A binder for this site on the VWA domain-containing protein from Megasphaera elsdenii has to cover exposed hydrophobic side chains while satisfying the acids, amides and histidines among them. Burying the former is generally favorable, but any polar group buried along the way needs a partner to replace its water. The binder here is a nanobody. All structures and outcomes below are computed predictions, and none has been measured.

The target sequence is MMKENNIKIIFDLSGSMNELGRRAVLRTYFAAIHKQYPDIQFWGWNKTVFPVLKVKDIVARDIVSGEALVKFLGQGKNGGVFLLVSDGIWEKGIAEDIFTAARKKILSVQIGAYAKNLMLSEAAGNSKKVWEIEDLSMLLHHLLNGMEVDCD

The starting nanobody is QVQLQESGGGLVQAGGSLRVSCAASGRSVSDYNMAWFRQAPGKEREFLAAMSRRGSTFYGDSVRGRFTISRDYAKNSVDLQLDGLRPEDTAVYYCAASDSLFFNPDDTSSFYWGQGTQVTVSS

Backbone model:
Amino acid sequence: MMKENNIKIIFDLSGSMNELGRRAVLRTYFAAIHKQYPDIQFWGWNKTVFPVLKVKDIVARDIVSGEALVKFLGQGKNGGVFLLVSDGIWEKGIAEDIFTAARKKILSVQIGAYAKNLMLSEAAGNSKKVWEIEDLSMLLHHLLNGMEVDCD
Amino acid sequence: QVQLQESGGGLVQAGGSLRVSCAASGRSVSDYNMAWFRQAPGKEREFLAAMSRRGSTFYGDSVRGRFTISRDYAKNSVDLQLDGLRPEDTAVYYCAASDSLFFNPDDTSSFYWGQGTQVTVSS
């Protein structure tokens, strides 16, 4: 059974996330999840990785640094899971490093209507599963209740 | 607002199968997150299965591998195939829909509900 404080949700907060209402969607999900599950951790990712504690912290700018995320994922010793919420616009070549740094405990969650989310798929490892942001609430419910999260 | 009507309940022997359907009117079932619940007398309502607007499926542990949720676009319905039925599956089966961006069984205050259909499994 997963505890709330073992779940880290990472929002891609690079500049492309200002488009098509993506920032407003992230803010809506943050507010709802934080209210219902107050011990779930939220983090923002652009050229650094930083905590998100309030709706106003959800500000999209800059580009993502794969090195910064890999470092963040590798720092903690935990049995937790990461949910990476992104439009998938990243530098080529870092997705497998992300999956490895997360110790295979990462779920890729897509936001935005890009043609292919190859980077998010690669970050999901062998499963290649990319969830939709609309699935986020059910994913959290299943993680917290020890239920299986795959789509089979 | 969407209106939901369940059908397909009935009496079945243990080990049998049954298909319950949830027909939507006014709107496409694809516009909603859809879920099935059940409630036996004296028990709390139990989550069974969900299908998100994007087609992802989720199952409660007690029914995983036995029940299957699917959409039928021709009937504008979300169906639940009940296989391997046991007497403890006896309950009223409810369909629910949500157009909320945040959807899960822990907060159903914004759900639209059907009337329920009785499933009775005899030994």
């Amino acid at each position: 059974m997963m505890k709330e404080n073992n779940i880290k949700i990472i929002f891609d907060l690079s500049g492309s996330m200002n488009e098509l209402g993506r920032r407003a969607v992230l803010r809506t999900y943050f507010a709802a999840i934080h209210k219902q599950y107050p011990d779930i951790q939220f983090w923002g990712w652009n050229k650094t990785v930083f905590p998100v504690l309030k709706v106003k912290d959800i500000v999209a700018r800059d580009i993502v640094s794969g090195e910064a995320l890999v470092k963040f994922l590798g720092q903690g010793k935990n049995g937790g899971v990461f949910l990476l919420v992104s439009d998938g616009i990243w530098e080529k070549g870092i997705a497998e490093d992300i999956f490895t740094a997360a110790r295979k405990k990462i779920l890729s969650v897509q936001i935005g209507a890009y043609a292919k989310n190859l980077m998010l798929s690669e970050a999901a490892g062998n499963s290649k599963k990319v969830w939709e942001i609309e699935d986020l609430s059910m994913l959290l419910h299943h993680l917290l209740n020890g239920m299986e999260v795959d789509c089979d | 607002q969407v209106q939901l009507q369940e059908s397909g309940g009935g009496l079945v022997q243990a080990g049998g199968s049954l298909r319950v359907s949830c027909a939507a009117s006014g709107r496409s079932v694809s516009d909603y997150n859809m879920a099935w619940f059940r409630q036996a007398p004296g028990k709390e309502r139990e989550f069974l299965a969900a299908m998100s607007r994007r087609g992802s499926t989720f199952y409660g542990d007690s029914v995983r591998g036995r029940f299957t949720i699917s959409r039928d676009y021709a009937k504008n319905s979300v169906d639940l195939q009940l296989d391997g039925l046991r007497p403890e599956d006896t309950a009223v089966y409810y369909c629910a829909a949500s157009d909320s961006l945040f959807f899960n069984p822990d907060d159903t205050s914004s759900f639209y509900w059907g009337q329920g259909t009785q499933v009775t499994v005899s030994s």

Numbering runs sequentially along each chain and follows no antibody scheme. The nanobody's CDR3 lies against the target's helical residues from Thr28 to Gln36 and from Ser137 to His141. CDR2 meets the target around Asp135 and Met138, while the framework reaches Met138 and the loop from Met147 to Asp150. Every swap is in the binder and is made on the best design so far.

The first variant combines T57I and F102Y. Thr57 in CDR2 only grazes the target's Asp150, whereas Phe102 in CDR3 packs against Ala32, Ile33, Gln36, Tyr37 and Ser137. Against the target, this variant is predicted to perform worse than the starting design, which stays. Ile57 rests on the target's Asp152, and Tyr102 retains only Ala32 and Ser137. The added hydroxyl may keep the ring from settling between the helices, although either swap could be responsible.

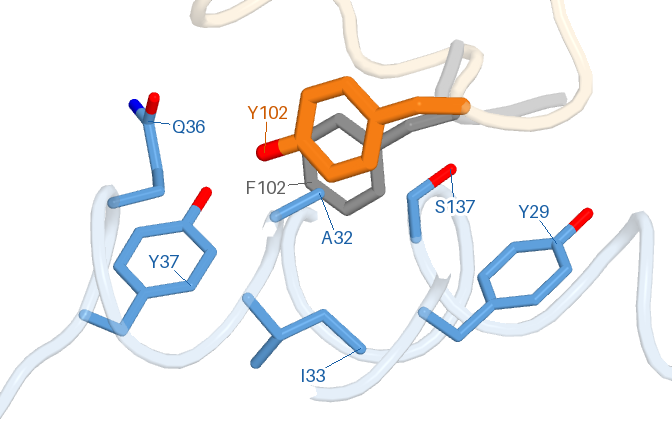
F102Y is shown near the target's Ala32, Ile33, Gln36 and Ser137, with the old side chain gray, the new one orange and target residues blue. The close-ups each come from a single predicted structure, whose polar contacts are dashed; the text follows the consensus of the predictions, so the two can differ.

S52T adds a methyl group to a CDR2 serine that hydrogen-bonds to the target's Asp135. It is likely an improvement and is carried forward. Thr52 keeps that bond, and the binder's Ala50 now packs on the target's Met138. The binder's Arg54 gives up its salt bridge to the target's Glu134 but still lies against it. The branched side chain may steady the loop while preserving the hydroxyl that the acid needs.

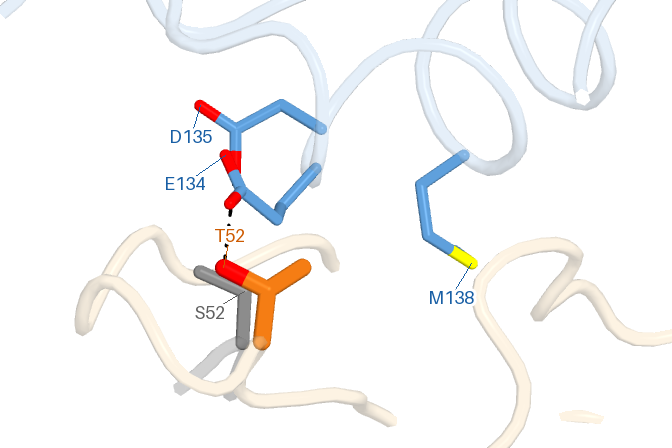
S52T is shown with the target's Glu134, Asp135 and Met138.

Y59I and N104D come together. Tyr59 in CDR2 brushes the target's His142. Asn104 in CDR3 hydrogen-bonds to the target's Tyr37 and the backbone of Ser137, and packs on Ser137, Met138 and His141. The pair is predicted to reduce binding sharply and is dropped. The complex cannot be modelled with confidence. Aspartate would replace a hydrogen-bond donor with a charge near an acidic surface, but losing the tyrosine may matter too.

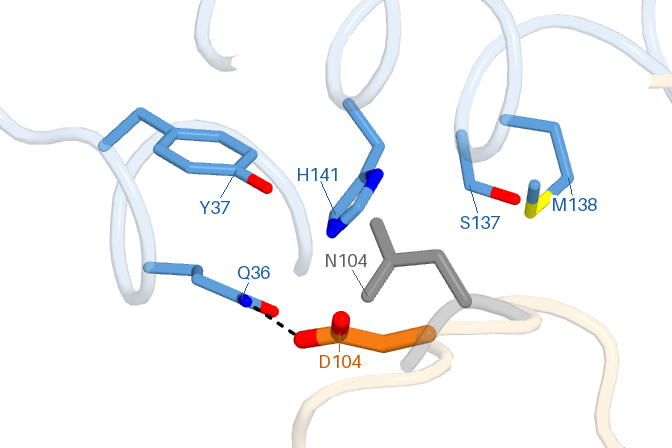
N104D is shown with the target's Tyr37, Ser137, Met138 and His141.

D106K reverses a charge in CDR3, where Asp106 hydrogen-bonds to the target's Tyr37 and His141 and makes a backbone hydrogen bond with Gln36. This variant is predicted to perform worse than the best design so far and is set aside. Lys106 merely lies against His141, and the binder's Asn104 loses its hold on Ser137 and Met138. Lysine cannot accept hydrogen bonds as a carboxylate does, which probably loosens this part of the loop.

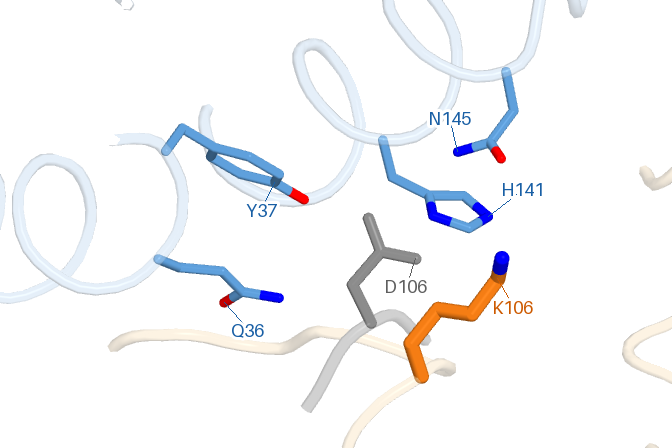
D106K is shown with the target's Gln36, Tyr37 and His141.

R54W is paired with L101N. Arg54 in CDR2 lies against the target's Glu132 and Glu134, forming a salt bridge with the former. Leu101 in CDR3 packs on the target's Thr28 and Tyr29 and makes a backbone hydrogen bond with Tyr29. The pair is likely a large setback and is not kept. Trp54 touches only Glu134, while Asn101 retains the backbone bond without the packing. A bulky ring among acids and a polar amide in place of leucine are both plausible costs.

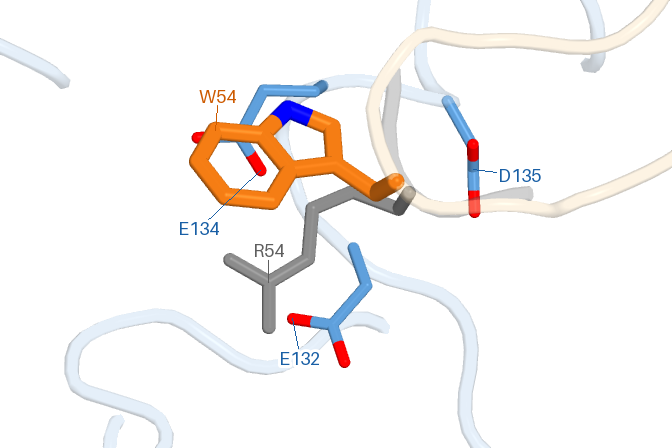
R54W is shown with the target's Glu132, Glu134 and Asp135.

F111Y adds a hydroxyl to a CDR3 residue that has no lasting contact with the target. Its predicted effect is to reduce binding, so Phe111 stays. Tyr111 makes no steady contact either, yet the binder's Asn104 comes away from the target's Ser137 and Met138. An indirect change in loop shape is possible, but the contacts do not establish a cause.

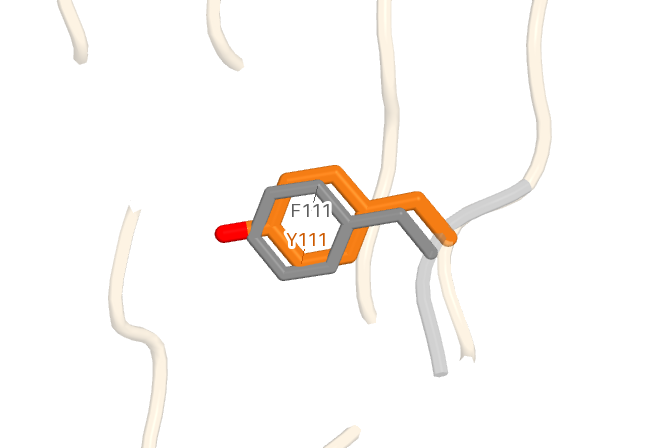
F111Y is shown with no target residue close enough to be drawn.

F58S removes a CDR2 ring that packs on the target's Trp131, Met138, Leu139 and His142. This variant is predicted to perform far worse than the best design so far and is discarded. No reliable binding pose emerges. Serine is too small and polar to cover that largely hydrophobic patch, and because the swap is made alone, it points to Phe58 as an anchor.

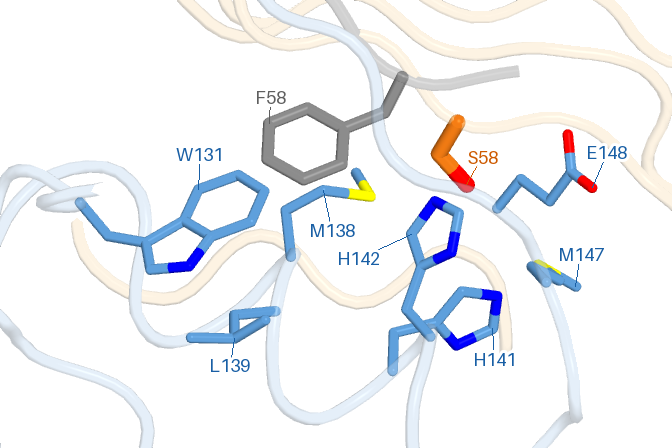
F58S is shown with the target's Trp131, Met138, Leu139 and His142.

S110Y places a large ring in CDR3, where the serine makes no steady contact with the target. It is likely a setback, and Ser110 is retained. Tyr110 just reaches the target's Met138, and the binder's Thr52 gains packing on Asp135. However, the binder's Ala50 leaves Met138, and Asn104 loses its hydrogen bonds to the target's Tyr37 and Ser137. The ring may disturb the existing fit while adding little of its own.

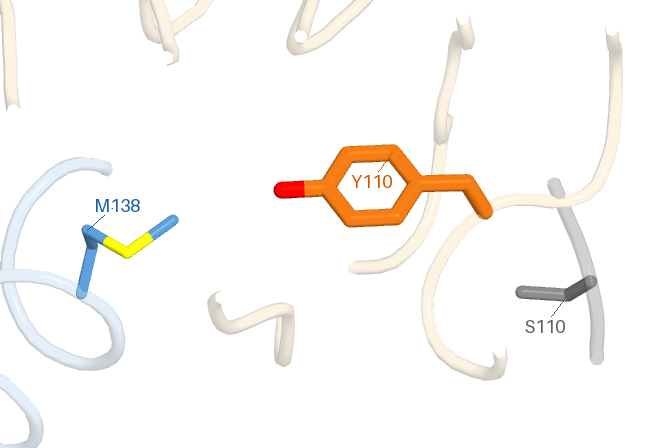
S110Y is shown near the target's Met138, with the old binder laid onto the new pose.

N104K puts a long, positive side chain in place of the amide that bonds to the target's Tyr37 and Ser137 and packs on Met138 and His141. It does essentially nothing to predicted binding and is not adopted. Lys104 lies against the target's Gln36 and His141. The binder's Phe47 and Ala50 lose Met138, and Asp106 trades its bond with Tyr37 for packing on His141. The new packing may offset the losses, so the asparagine's particular bonds appear dispensable.

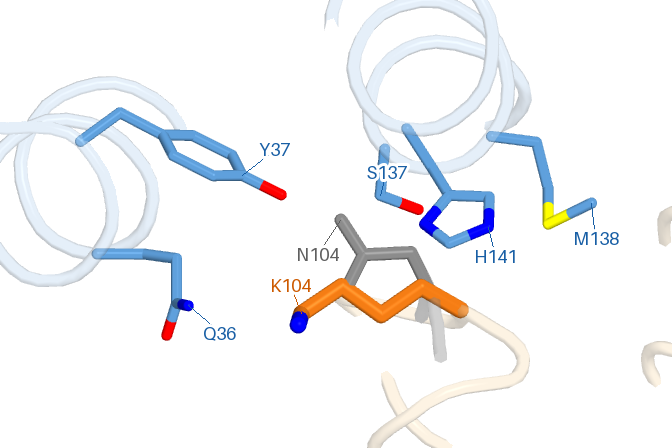
N104K is shown with the target's Gln36, Tyr37, Ser137 and His141.

S56H and D106F put rings at small polar positions. Ser56 in CDR2 hydrogen-bonds to the target's Asp135, and Asp106 to its Gln36, Tyr37 and His141. This variant is predicted to perform far worse than the best design so far and goes no further. Its placement on the target is too uncertain to read contacts from. Histidine may crowd Asp135, and phenylalanine has no side-chain hydrogen bonds to offer, but their effects cannot be separated.

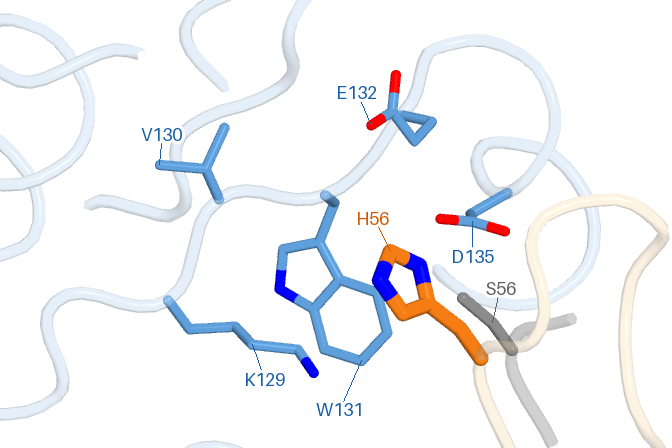
S56H is shown with the target's Trp131, Glu132 and Asp135.

P105I replaces the CDR3 proline that packs on the target's Met138 and His141. It is likely a wash, so the proline stays. Ile105 covers the same residues, and the binder's Phe47 and Tyr59 gain contacts with the target's His142. The binder's Asn104 shifts from Tyr37 and Ser137 to Gln36. A compact hydrophobic side chain seems sufficient here, even without proline's rigid ring.

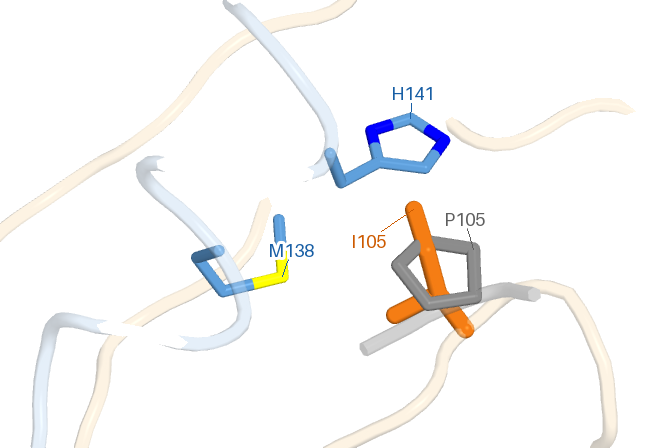
P105I is shown with the target's Met138 and His141.

S56T comes with P105R, changing the serine bonded to the target's Asp135 and the proline resting on Met138 and His141. Together they are predicted to reduce binding greatly, and neither is kept. The modelling finds no convincing arrangement of the chains. Arginine brings length and charge to a hydrophobic contact, making it a natural suspect, although threonine's extra methyl could also fit poorly at position 56.

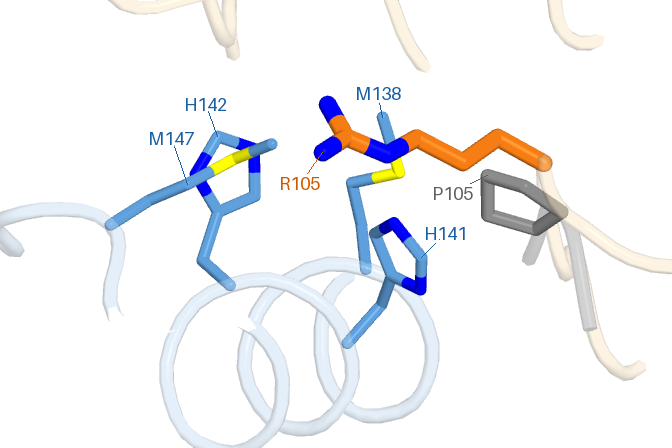
P105R is shown with the target's Met138, His141 and His142.

F102H and N104Q both alter CDR3. Phe102 packs on the target's Ala32, Ile33, Gln36 and Ser137, while Asn104 bonds to Tyr37 and Ser137 and touches Met138 and His141. This variant is predicted to perform better than the best design so far, and both swaps are carried forward.

His102 still packs on Ala32, Ile33 and Ser137 and adds hydrogen bonds to Gln36 and Ser137. Gln104 bonds to Gln36 and packs on Ser137, giving up the asparagine's other contacts, and the binder's Tyr59 gains a backbone hydrogen bond with the target's His142. Histidine may suit this partly polar spot because its polar atoms sit within a small ring, whereas tyrosine's hydroxyl extends a larger one. Neither swap is tested alone, so the credit belongs to the pair.

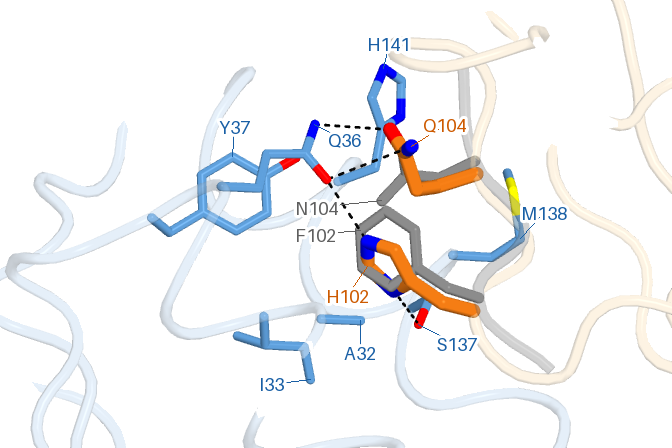
F102H and N104Q are shown with the target's Ala32, Ile33, Gln36 and Ser137.

R54S shortens the CDR2 arginine, which at this stage lies against the target's Glu132 and Glu134 without a salt bridge. It is likely an improvement and is carried forward. Ser54 still touches Glu132 and forms a hydrogen bond to Asp135, joining the binder's Thr52 and Ser56 around that acid. A short, well-placed hydroxyl appears to be worth more here than a flexible positive charge.

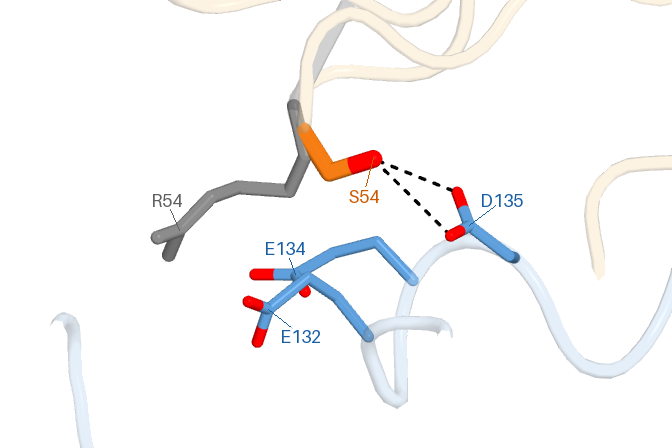
R54S is shown with the target's Glu132, Glu134 and Asp135.

A50L and L101W enlarge hydrophobic residues. Ala50 in CDR2 packs on the target's Met138, and Leu101 sits on Thr28 and Tyr29. Their predicted effect is a steep reduction in binding, and both are dropped. Leu50 still meets Met138, and Trp101 keeps the leucine's contacts while adding Ala32. The only contact lost is between the binder's Gln104 and the target's Ser137. Crowding is possible, but these modest changes do not explain so large a decline.

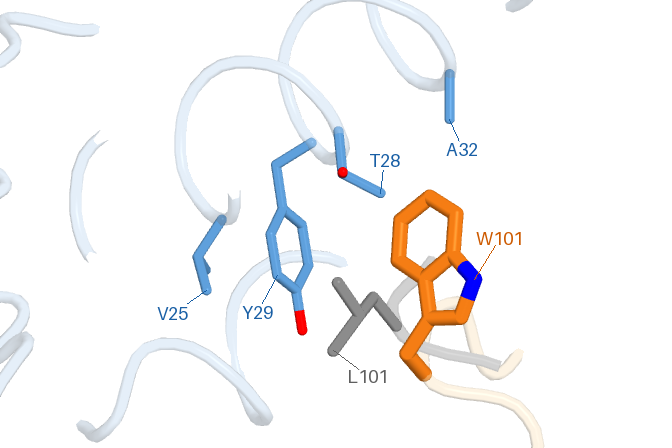
L101W is shown with the target's Thr28, Tyr29 and Ala32.

F58Y is combined with P105M. Phe58 packs on the target's Trp131, Asp135, Met138, Leu139 and His142, and Pro105 on Met138 and His141. This variant is predicted to perform far worse than the best design so far and is not kept. It yields no trustworthy model of the complex. Tyrosine may bury an unpaired hydroxyl, or methionine may be too long and flexible where isoleucine is tolerated.

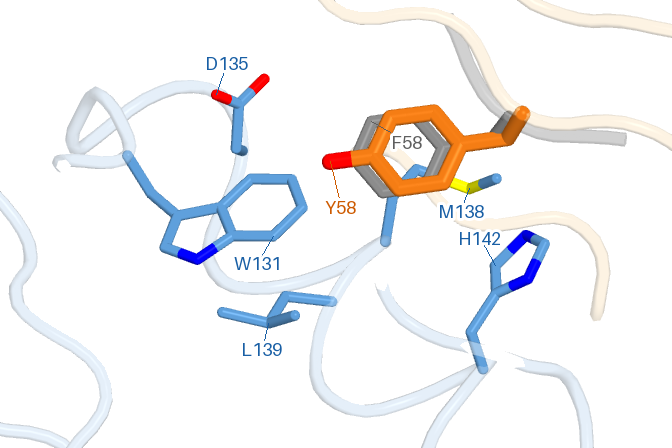
F58Y is shown with the target's Trp131, Met138, Leu139 and His142.

The best design overall carries S52T, R54S, F102H and N104Q. It is predicted to bind far better than the starting nanobody, and its interface is modelled with confidence.

Its sequence is QVQLQESGGGLVQAGGSLRVSCAASGRSVSDYNMAWFRQAPGKEREFLAAMTRSGSTFYGDSVRGRFTISRDYAKNSVDLQLDGLRPEDTAVYYCAASDSLHFQPDDTSSFYWGQGTQVTVSS

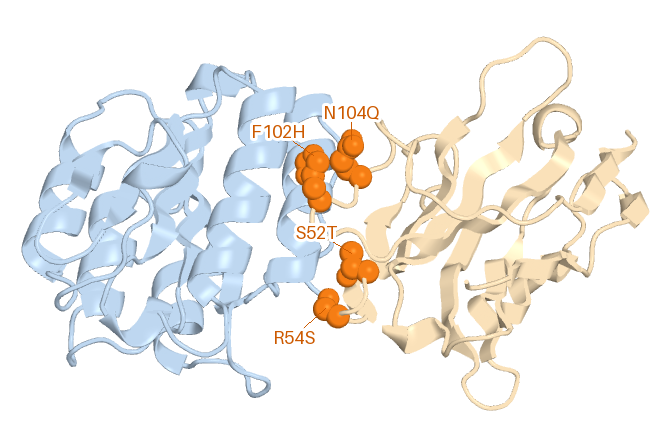
The whole final complex is shown with the target pale blue, the binder pale orange and the side chains that differ from the start as orange spheres.

The predictions favor a binder that covers the target's Met138 and places hydrogen-bonding groups around that hydrophobic center. The binder's Phe58 is the clearest anchor, spanning the target's Trp131, Met138, Leu139 and His142. Phe47, Ala50, Phe103 and a compact hydrophobic residue at 105, either proline or isoleucine, complete the cover. The target's Asp135 is best served by small hydroxyl side chains, here Thr52, Ser54 and Ser56. Its Gln36 and Ser137 suit His102 and Gln104 as a pair. At the edges, the binder's Leu101 rests on the target's Thr28 and Tyr29, and the framework's Asp61 and Arg64 hold the loop from Met147 to Asp150, though neither framework residue is varied.

The predictions argue against serine at binder position 58, lysine in place of Asp106, and tyrosine at 110 or 111, even though those positions barely reach the target or miss it altogether. Tyrosine at 58 or 102, aspartate at 104, long side chains at 105, replacements for Leu101 and added bulk at 50, 54 or 56 also call for caution, but each appears only alongside another swap, so its individual cost is unknown.